# Side-chain swaps in an antibody Fv against a CcdB family protein

The binder, an antibody Fv, covered a surface of loops, helices and strands on a CcdB family protein from Enterobacterales. An adjacent lysine and arginine lay beside a proline-containing loop, and the site extended over several nonpolar side chains, a glutamate and a tyrosine.

Target sequence: MQYVVYRTKGKNPDFPLMVDITSDIIGRINRRLVIPLMPSERLNGSPIPKRLTPVLLLNGAEYVLMTHEAATVPHTALGEEFCNASYCKGVIKSAFNFLTDGID

Starting Fv: VH: EVQLVQSGAEVKKPGSSVKVSCKASGYTFNDYYISWVRQAPGQGLEWMGEIDPLFDLTYYAQKFQGRVTITADESTSTAYMELSSLRSEDTAVYYCARQDNKGYNALDYWGQGTLVTVSS VL: NFMLTQPHSVSESPGKTVTISCTRSSGDVGAPLYQWYQQRPGSAPTTVIYRTKKRPSGVPDRFSGSIDSSSNSASLTISGLKTEDEADYYCQSTDNDNLDLVFGGGTKLTVL

The predicted pose of the binder on its target:
Amino acid sequence: MQYVVYRTKGKNPDFPLMVDITSDIIGRINRRLVIPLMPSERLNGSPIPKRLTPVLLLNGAEYVLMTHEAATVPHTALGEEFCNASYCKGVIKSAFNFLTDGID
Amino acid sequence: EVQLVQSGAEVKKPGSSVKVSCKASGYTFNDYYISWVRQAPGQGLEWMGEIDPLFDLTYYAQKFQGRVTITADESTSTAYMELSSLRSEDTAVYYCARQDNKGYNALDYWGQGTLVTVSS
Amino acid sequence: NFMLTQPHSVSESPGKTVTISCTRSSGDVGAPLYQWYQQRPGSAPTTVIYRTKKRPSGVPDRFSGSIDSSSNSASLTISGLKTEDEADYYCQSTDNDNLDLVFGGGTKLTVL
Repeated sequence: MQYVVYRTKGKNPDFPLMVDITSDIIGRINRRLVIPLMPSERLNGSPIPKRLTPVLLLNGAEYVLMTHEAATVPHTALGEEFCNASYCKGVIKSAFNFLTDGID
Repeated sequence: EVQLVQSGAEVKKPGSSVKVSCKASGYTFNDYYISWVRQAPGQGLEWMGEIDPLFDLTYYAQKFQGRVTITADESTSTAYMELSSLRSEDTAVYYCARQDNKGYNALDYWGQGTLVTVSS
Repeated sequence: NFMLTQPHSVSESPGKTVTISCTRSSGDVGAPLYQWYQQRPGSAPTTVIYRTKKRPSGVPDRFSGSIDSSSNSASLTISGLKTEDEADYYCQSTDNDNLDLVFGGGTKLTVL
């Protein structure tokens, strides 16, 4: 469901959480467009503009929206619901637009 | 020790422009954003905009869009804020403040402030 | 844009505890992070809380930050009040749609 955060299925996934951004008007489809989420303490690495990778507070903890790691996954890769992040949809949309439209 | 040192107080006429400088030291200039915040006499803090000097990206509060220009010069570790078409209600203390580049959106060090007085 | 509402003033005696609220006009208080700034008369603001509940180095542990979802507010709590805590206090968060910084109106703390 759009803007719902799910736990990633499997043992030791690369990203523990992902948010489904697939439009609900598409209905049930086999693959979902997702953006991974990572605990904020993993902020080492190459510089990235902060508005591309915003920090979200989800269930009382800080997660980085890894917008540049957006991908499609099989719906079966979505595990248990972690939370509904629809309250963050504006920030999530803004980050994805930044990724696709760039700085200009 | 992180420091942000701003240019001195200015007295301006309505319709003119002002450019305030903010010289940073004690850290790698491109690793942090600079925000500009103003405070009218007896009033609260008001965010004007920010610059990411690494990517030369600027963001402005809607209230100031079209009147404010924020720039940075890495070679001098200096940020600038220019406000045009000044009015008497632009009389305020203008602060620069260092902001994290990690998306916490927190200001951790502040400049001493620059008083800009707009009077006819 | 949304607003962050603070009480205009609060007062309390030395040694006591005060809580300053910061209430969002719209959106869920749990979504963004909150900062708190202290400003003494004639001085620049200084940061006393960032990332909702963390203290910068040098800030006493009697300063704490919290969120209360039931009242849709963030709070700054100062225990063991001292006369040097008398200042204006500002909360700050971000707009839910664009990450622009937003300040509360400020609270004057008087220590009597």

All structures and outcomes described here were predicted by a structural model and, though plausible, remain unverified by experiment. Residues were numbered sequentially along each chain, not by an antibody scheme, and binder residues are labelled heavy or light. Each round was compared with the parent, the best design up to that point.

## Round 1: light L33D

Carrying light L33D, the binder was predicted to attach far less firmly. Light Leu33 in CDR-L1 had rested against target Glu62, whereas the aspartate variant could not be placed reliably. A negative charge beside that glutamate probably caused repulsion, and the swap was dropped.

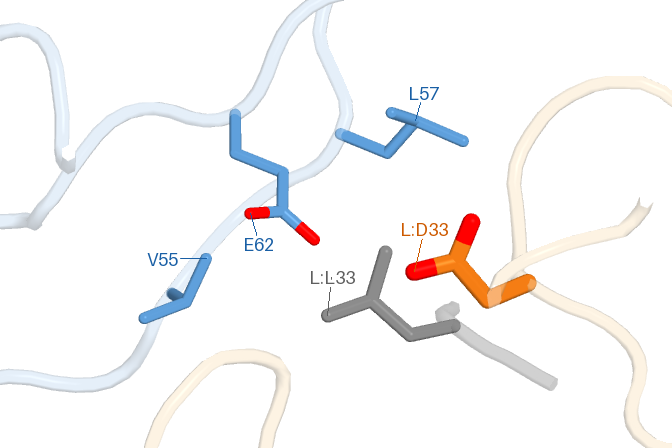
Light L33D, with the old side chain in gray, the new one in orange, and target Val55, Leu57 and Glu62 in blue. Dashes in these pictures mark polar contacts in a single prediction; a bond that most other predictions lack is treated as absent in the text.

## Round 2: light L99N

Light L99N was judged neutral for predicted binding. Light Leu99 in CDR-L3 had lain against target Arg51 and Val91, which asparagine only grazed. Those close leucine contacts seemed dispensable in this background, and the parent was retained.

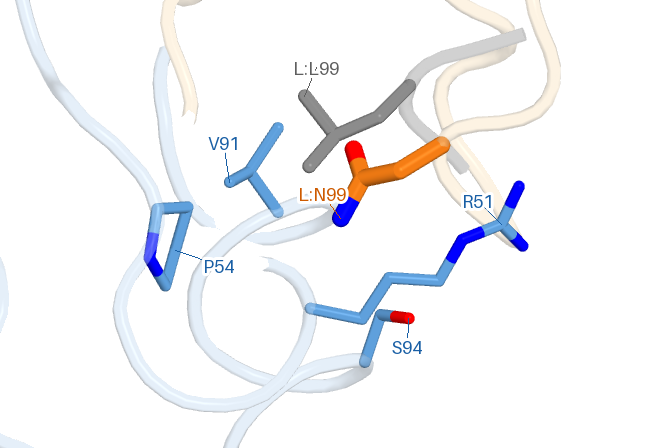
Light L99N with target Arg51, Pro54, Val91 and Ser94.

## Round 3: heavy Q99D

The expected effect of heavy Q99D on affinity was detrimental. Heavy Gln99 in CDR-H3 had formed a hydrogen bond with target Lys50, and the variant had no dependable binding geometry. Although its charge complements lysine, aspartate may have been too short to preserve the bond, or poorly tolerated near heavy Glu50, which already paired with that lysine. Glutamine stayed.

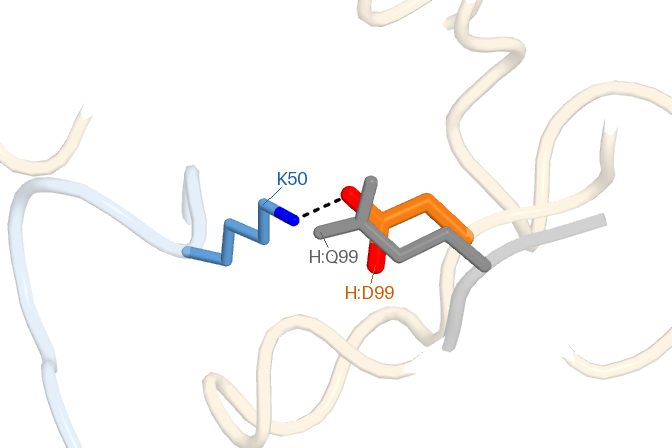
Heavy Q99D with target Lys50.

## Round 4: heavy N101Q and K102F

With heavy N101Q and K102F, the binder was computed to underperform the parent by a wide margin. In CDR-H3, heavy Asn101 had only brushed target Ile48 and Lys50, as heavy Lys102 had target Leu43 and Val55. The variant's placement was uncertain, and such faint contacts neither explained the loss nor singled out either swap. Both were discarded.

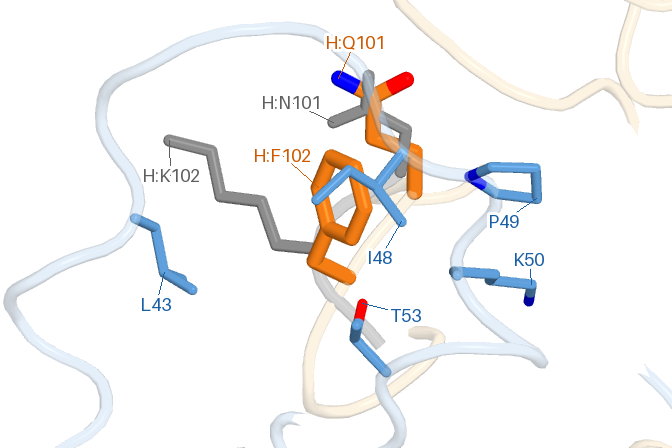
Heavy N101Q and K102F, overlaid on the parent's pose, with target Leu43, Ile48, Pro49, Lys50 and Thr53.

## Round 5: heavy Y33I

Carrying heavy Y33I, the binder was predicted to attach more firmly. Heavy Tyr33 in CDR-H1 had leaned on target Lys50 and hydrogen-bonded to its backbone. Isoleucine kept the packing without the bond, suggesting that a compact nonpolar group better suited the lysine's hydrocarbon stem. This variant became the parent.

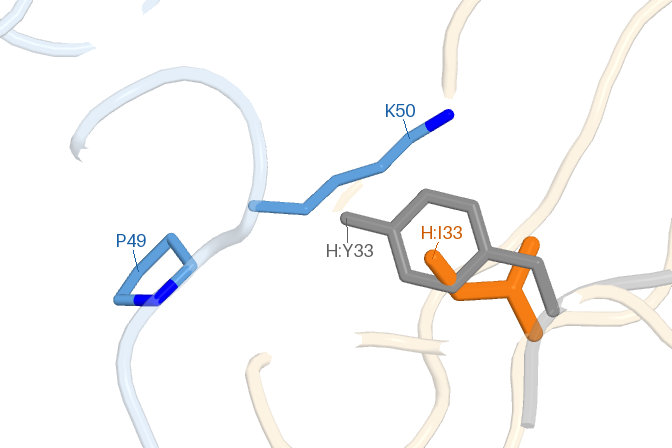
Heavy Y33I with target Pro49 and Lys50.

## Round 6: heavy Y59D and light G30Y

Heavy Y59D with light G30Y counted as a loss for predicted binding. Heavy Tyr59 in CDR-H2 had rested against target Arg51, which aspartate scarcely reached. In CDR-L1, light Gly30 had skimmed target Leu57 and Tyr87, and the new tyrosine settled against the latter. Losing the heavy-chain ring may have outweighed that gain, but the swaps were not separated. Neither was kept.

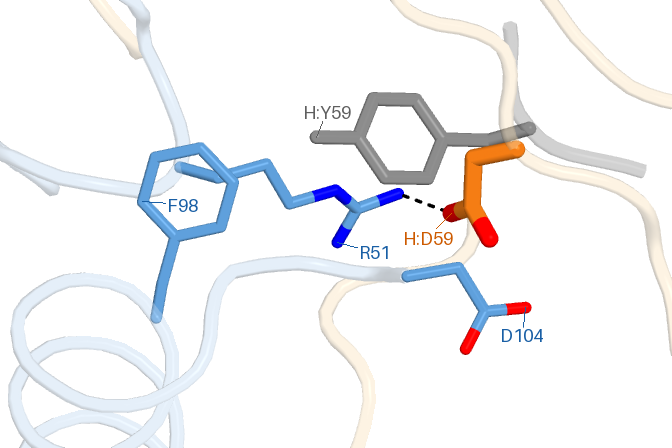
Heavy Y59D with target Arg51, Phe98 and Asp104.

## Round 7: light D28Y

The modelled effect of light D28Y on affinity was beneficial. Both the old and new side chains at this CDR-L1 position lay against target Tyr87. An aromatic ring probably made a better partner for that tyrosine than a carboxylate, which is costly to shield from water. The swap was carried forward.

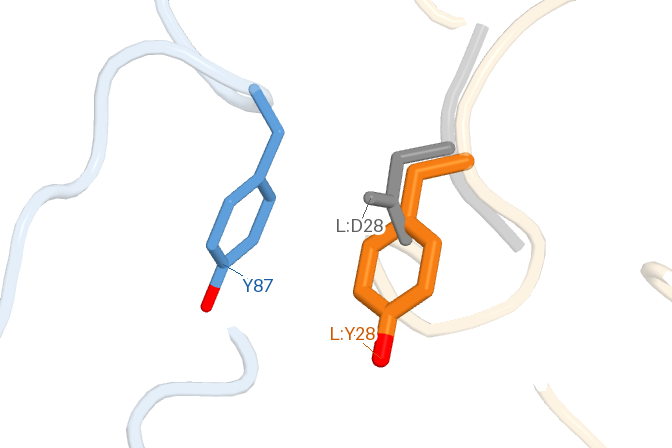
Light D28Y with target Tyr87.

## Round 8: light P32L

With light P32L, the binder was computed to perform like the parent. Proline and leucine at this CDR-L1 position both made only marginal contact with target Leu57, so the larger side chain apparently found little extra surface. Proline remained.

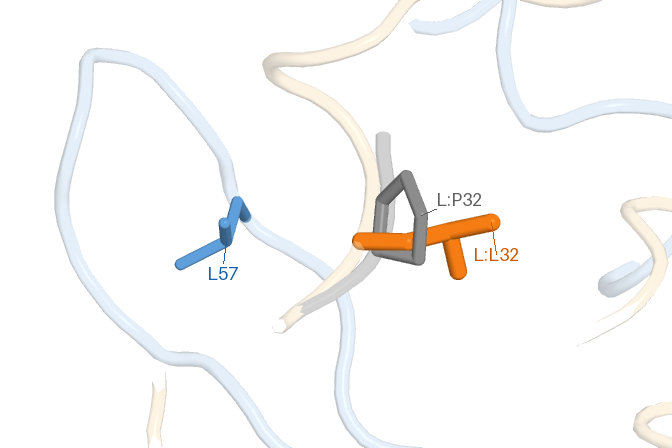
Light P32L with target Leu57.

## Round 9: light P32F and N98G

Carrying light P32F and N98G, the binder was predicted to attach far more firmly, and it became the parent. Light Phe32 still only grazed target Leu57 but now also brushed Val91. In CDR-L3, light Asn98 had faintly contacted target Arg51, whereas glycine faintly contacted target Val91.

Larger changes occurred elsewhere. Light Leu99 gained a backbone hydrogen bond to target Arg51 and packing against target Ser94. Meanwhile, heavy Glu50 lost its salt bridge to target Arg51, and light Leu33 lost its packing against target Glu62. Glycine's backbone freedom may have let CDR-L3 seat itself better, although neither swap was tested alone.

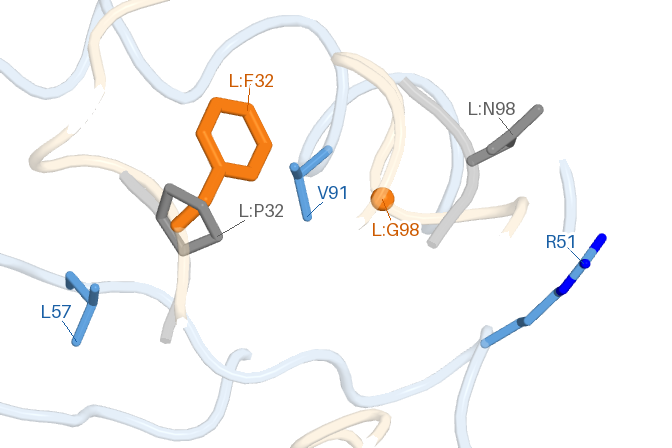
Light P32F and N98G with target Arg51, Leu57 and Val91.

## Round 10: light G30I

Light G30I was rated neutral for predicted binding. Where light Gly30 had only skimmed target Leu57, isoleucine lay against target Tyr87, and light Phe32 drew closer to target Val91. The added nonpolar contact brought no evident benefit, so glycine stayed.

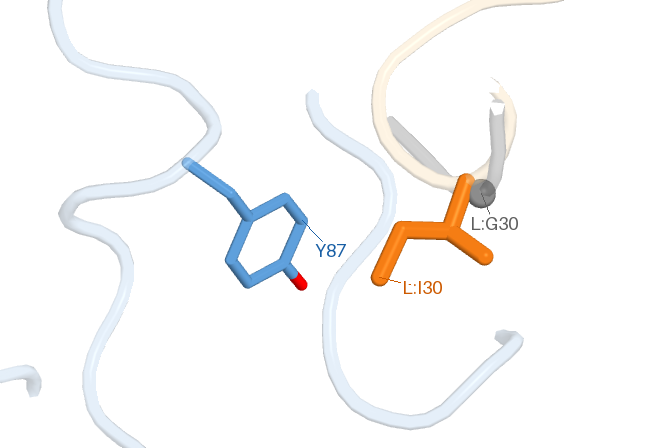
Light G30I with target Tyr87.

## Round 11: heavy F55R and Y59L

The expected effect of heavy F55R with Y59L on affinity was detrimental. Heavy Phe55 in CDR-H2 had covered target Pro47, Ile48 and Pro49; arginine kept the latter two contacts and hydrogen-bonded to the Pro47 backbone. Heavy Leu59 hardly reached target Arg51, against which the tyrosine had rested.

Heavy Leu57 also exchanged target Pro49 for Phe98, and light Leu99 lost its backbone bond and packing with target Arg51. Aromatic rings may have fitted this surface better, but the loss could not be assigned to either swap. Both were dropped.

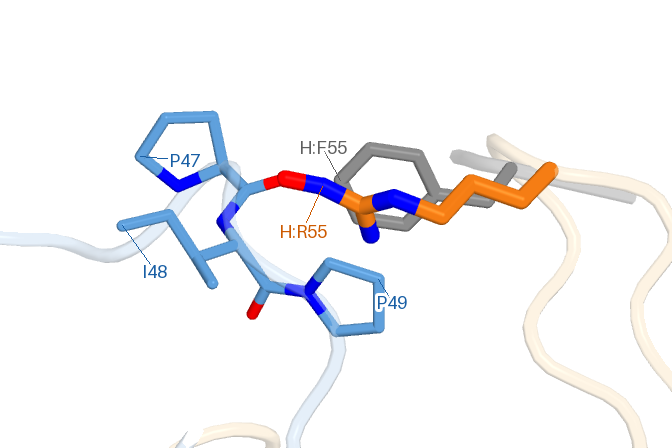
Heavy F55R with target Pro47, Ile48 and Pro49.

## Round 12: light Y28F

With light Y28F, the binder was computed to match the parent. Phenylalanine met target Tyr87 just as tyrosine had, implying that the ring mattered more than its hydroxyl. Light Tyr28 was retained.

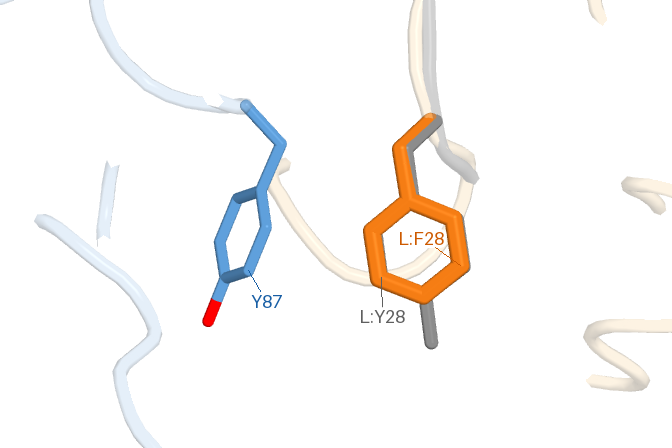
Light Y28F with target Tyr87.

## Round 13: heavy Y59R

Carrying heavy Y59R, the binder was predicted to attach about as firmly as before. In place of tyrosine's packing, arginine brought a like charge near target Arg51 and formed a salt bridge with target Asp104. Light Leu99 also lost its backbone bond to target Arg51. Gain and losses plausibly cancelled, and the parent stood.

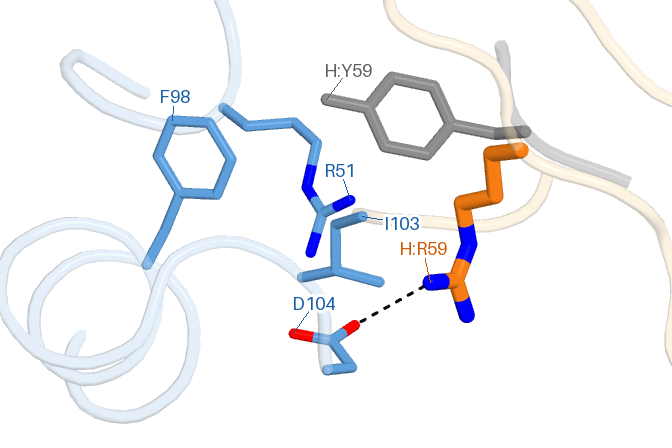
Heavy Y59R with target Arg51, Phe98, Ile103 and Asp104.

## Round 14: light F32H

Light F32H was judged neutral for modelled binding and was not adopted. Histidine, like phenylalanine, made only glancing contact with target Leu57 and Val91. Together with round 8, this suggested a tolerant position and hinted that light Gly98 mattered in round 9, without excluding a benefit shared by both rings.

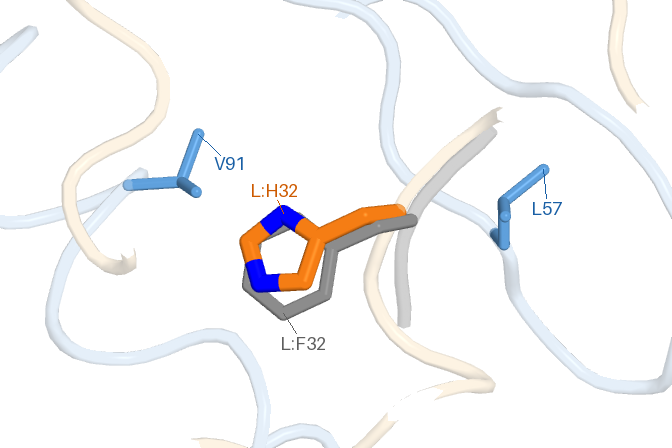
Light F32H with target Leu57 and Val91.

## Round 15: heavy K102R and A106Y

For heavy K102R with A106Y, no appreciable effect on affinity was expected. In CDR-H3, heavy Arg102 kept lysine's faint contacts with target Thr53 and Val55 and also brushed target Leu43. Neither alanine nor tyrosine at heavy position 106 engaged the target consistently. Heavy Tyr104 gained packing against target Glu62 without apparent advantage, and the parent was unchanged.

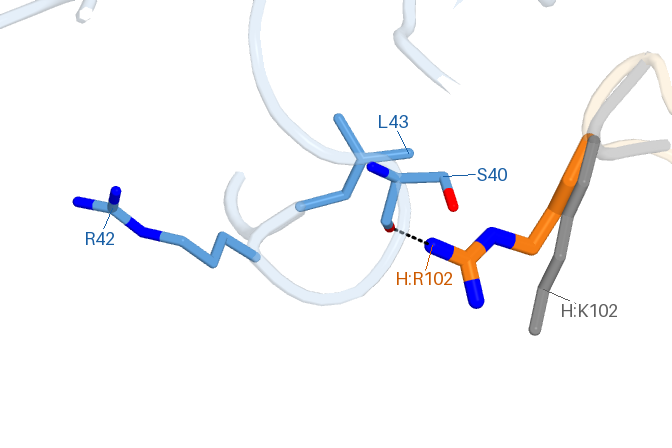
Heavy K102R with target Ser40, Arg42 and Leu43.

## Round 16: light R51Y

With light R51Y, the binder was computed to underperform the parent. Light Arg51 in CDR-L2 had formed a salt bridge with target Glu62, whereas tyrosine made no lasting contact. Heavy Tyr104 gained a hydrogen bond and packing with that glutamate, but these apparently could not replace the charge pair. Arginine was kept.

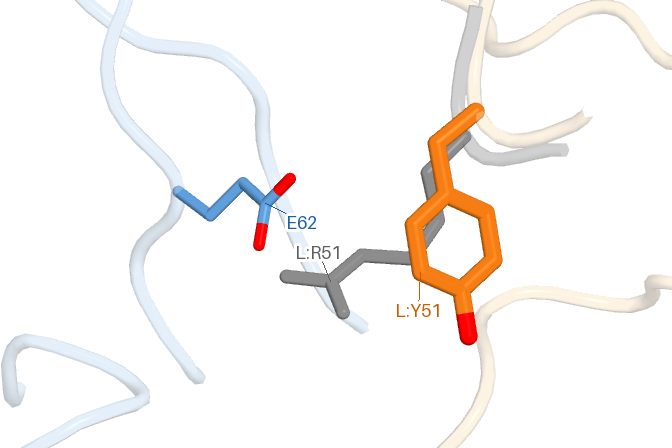
Light R51Y with target Glu62.

## Final design: heavy Y33I with light D28Y, P32F and N98G

The variant from round 9 ranked best overall and was predicted to bind far better than the start, with a confidently modelled interface.

Final Fv: VH: EVQLVQSGAEVKKPGSSVKVSCKASGYTFNDYIISWVRQAPGQGLEWMGEIDPLFDLTYYAQKFQGRVTITADESTSTAYMELSSLRSEDTAVYYCARQDNKGYNALDYWGQGTLVTVSS VL: NFMLTQPHSVSESPGKTVTISCTRSSGYVGAFLYQWYQQRPGSAPTTVIYRTKKRPSGVPDRFSGSIDSSSNSASLTISGLKTEDEADYYCQSTDNDGLDLVFGGGTKLTVL

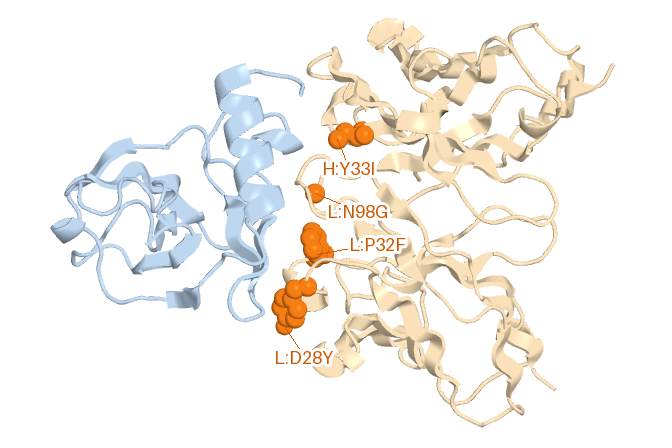
The whole final complex, with the target in pale blue, the binder in pale orange, and side chains that differ from the start as orange spheres.

## What the target wanted from a binder

Around target Lys50, the predictions favored compact nonpolar packing from heavy Ile33, alongside a salt bridge from heavy Glu50 and hydrogen bonds from heavy Gln99 and Asn105. Target Arg51 was held by heavy Tyr59 and light Leu99 and Asp100, in a design carrying the jointly favored light Gly98 and Phe32. Of these contacts, those of heavy Glu50 and Asn105 and light Asp100 were never tested by a swap.

Elsewhere, the predictions favored an aromatic ring at light position 28 against target Tyr87 and a positive side chain at light position 51 opposite target Glu62. Nonpolar heavy Leu54, Phe55 and Leu57 covered the target loop from Pro47 to Pro49, while heavy Tyr104 covered target Val55 and light Leu33 met target Leu57.

The predictions disfavored aspartate at light position 33 or heavy position 99, and tyrosine in place of light Arg51. They also disfavored, as pairs only, heavy N101Q with K102F, heavy F55R with Y59L, and heavy Y59D with light G30Y. Extra bulk from light G30I, light P32L or heavy K102R with A106Y offered no predicted gain.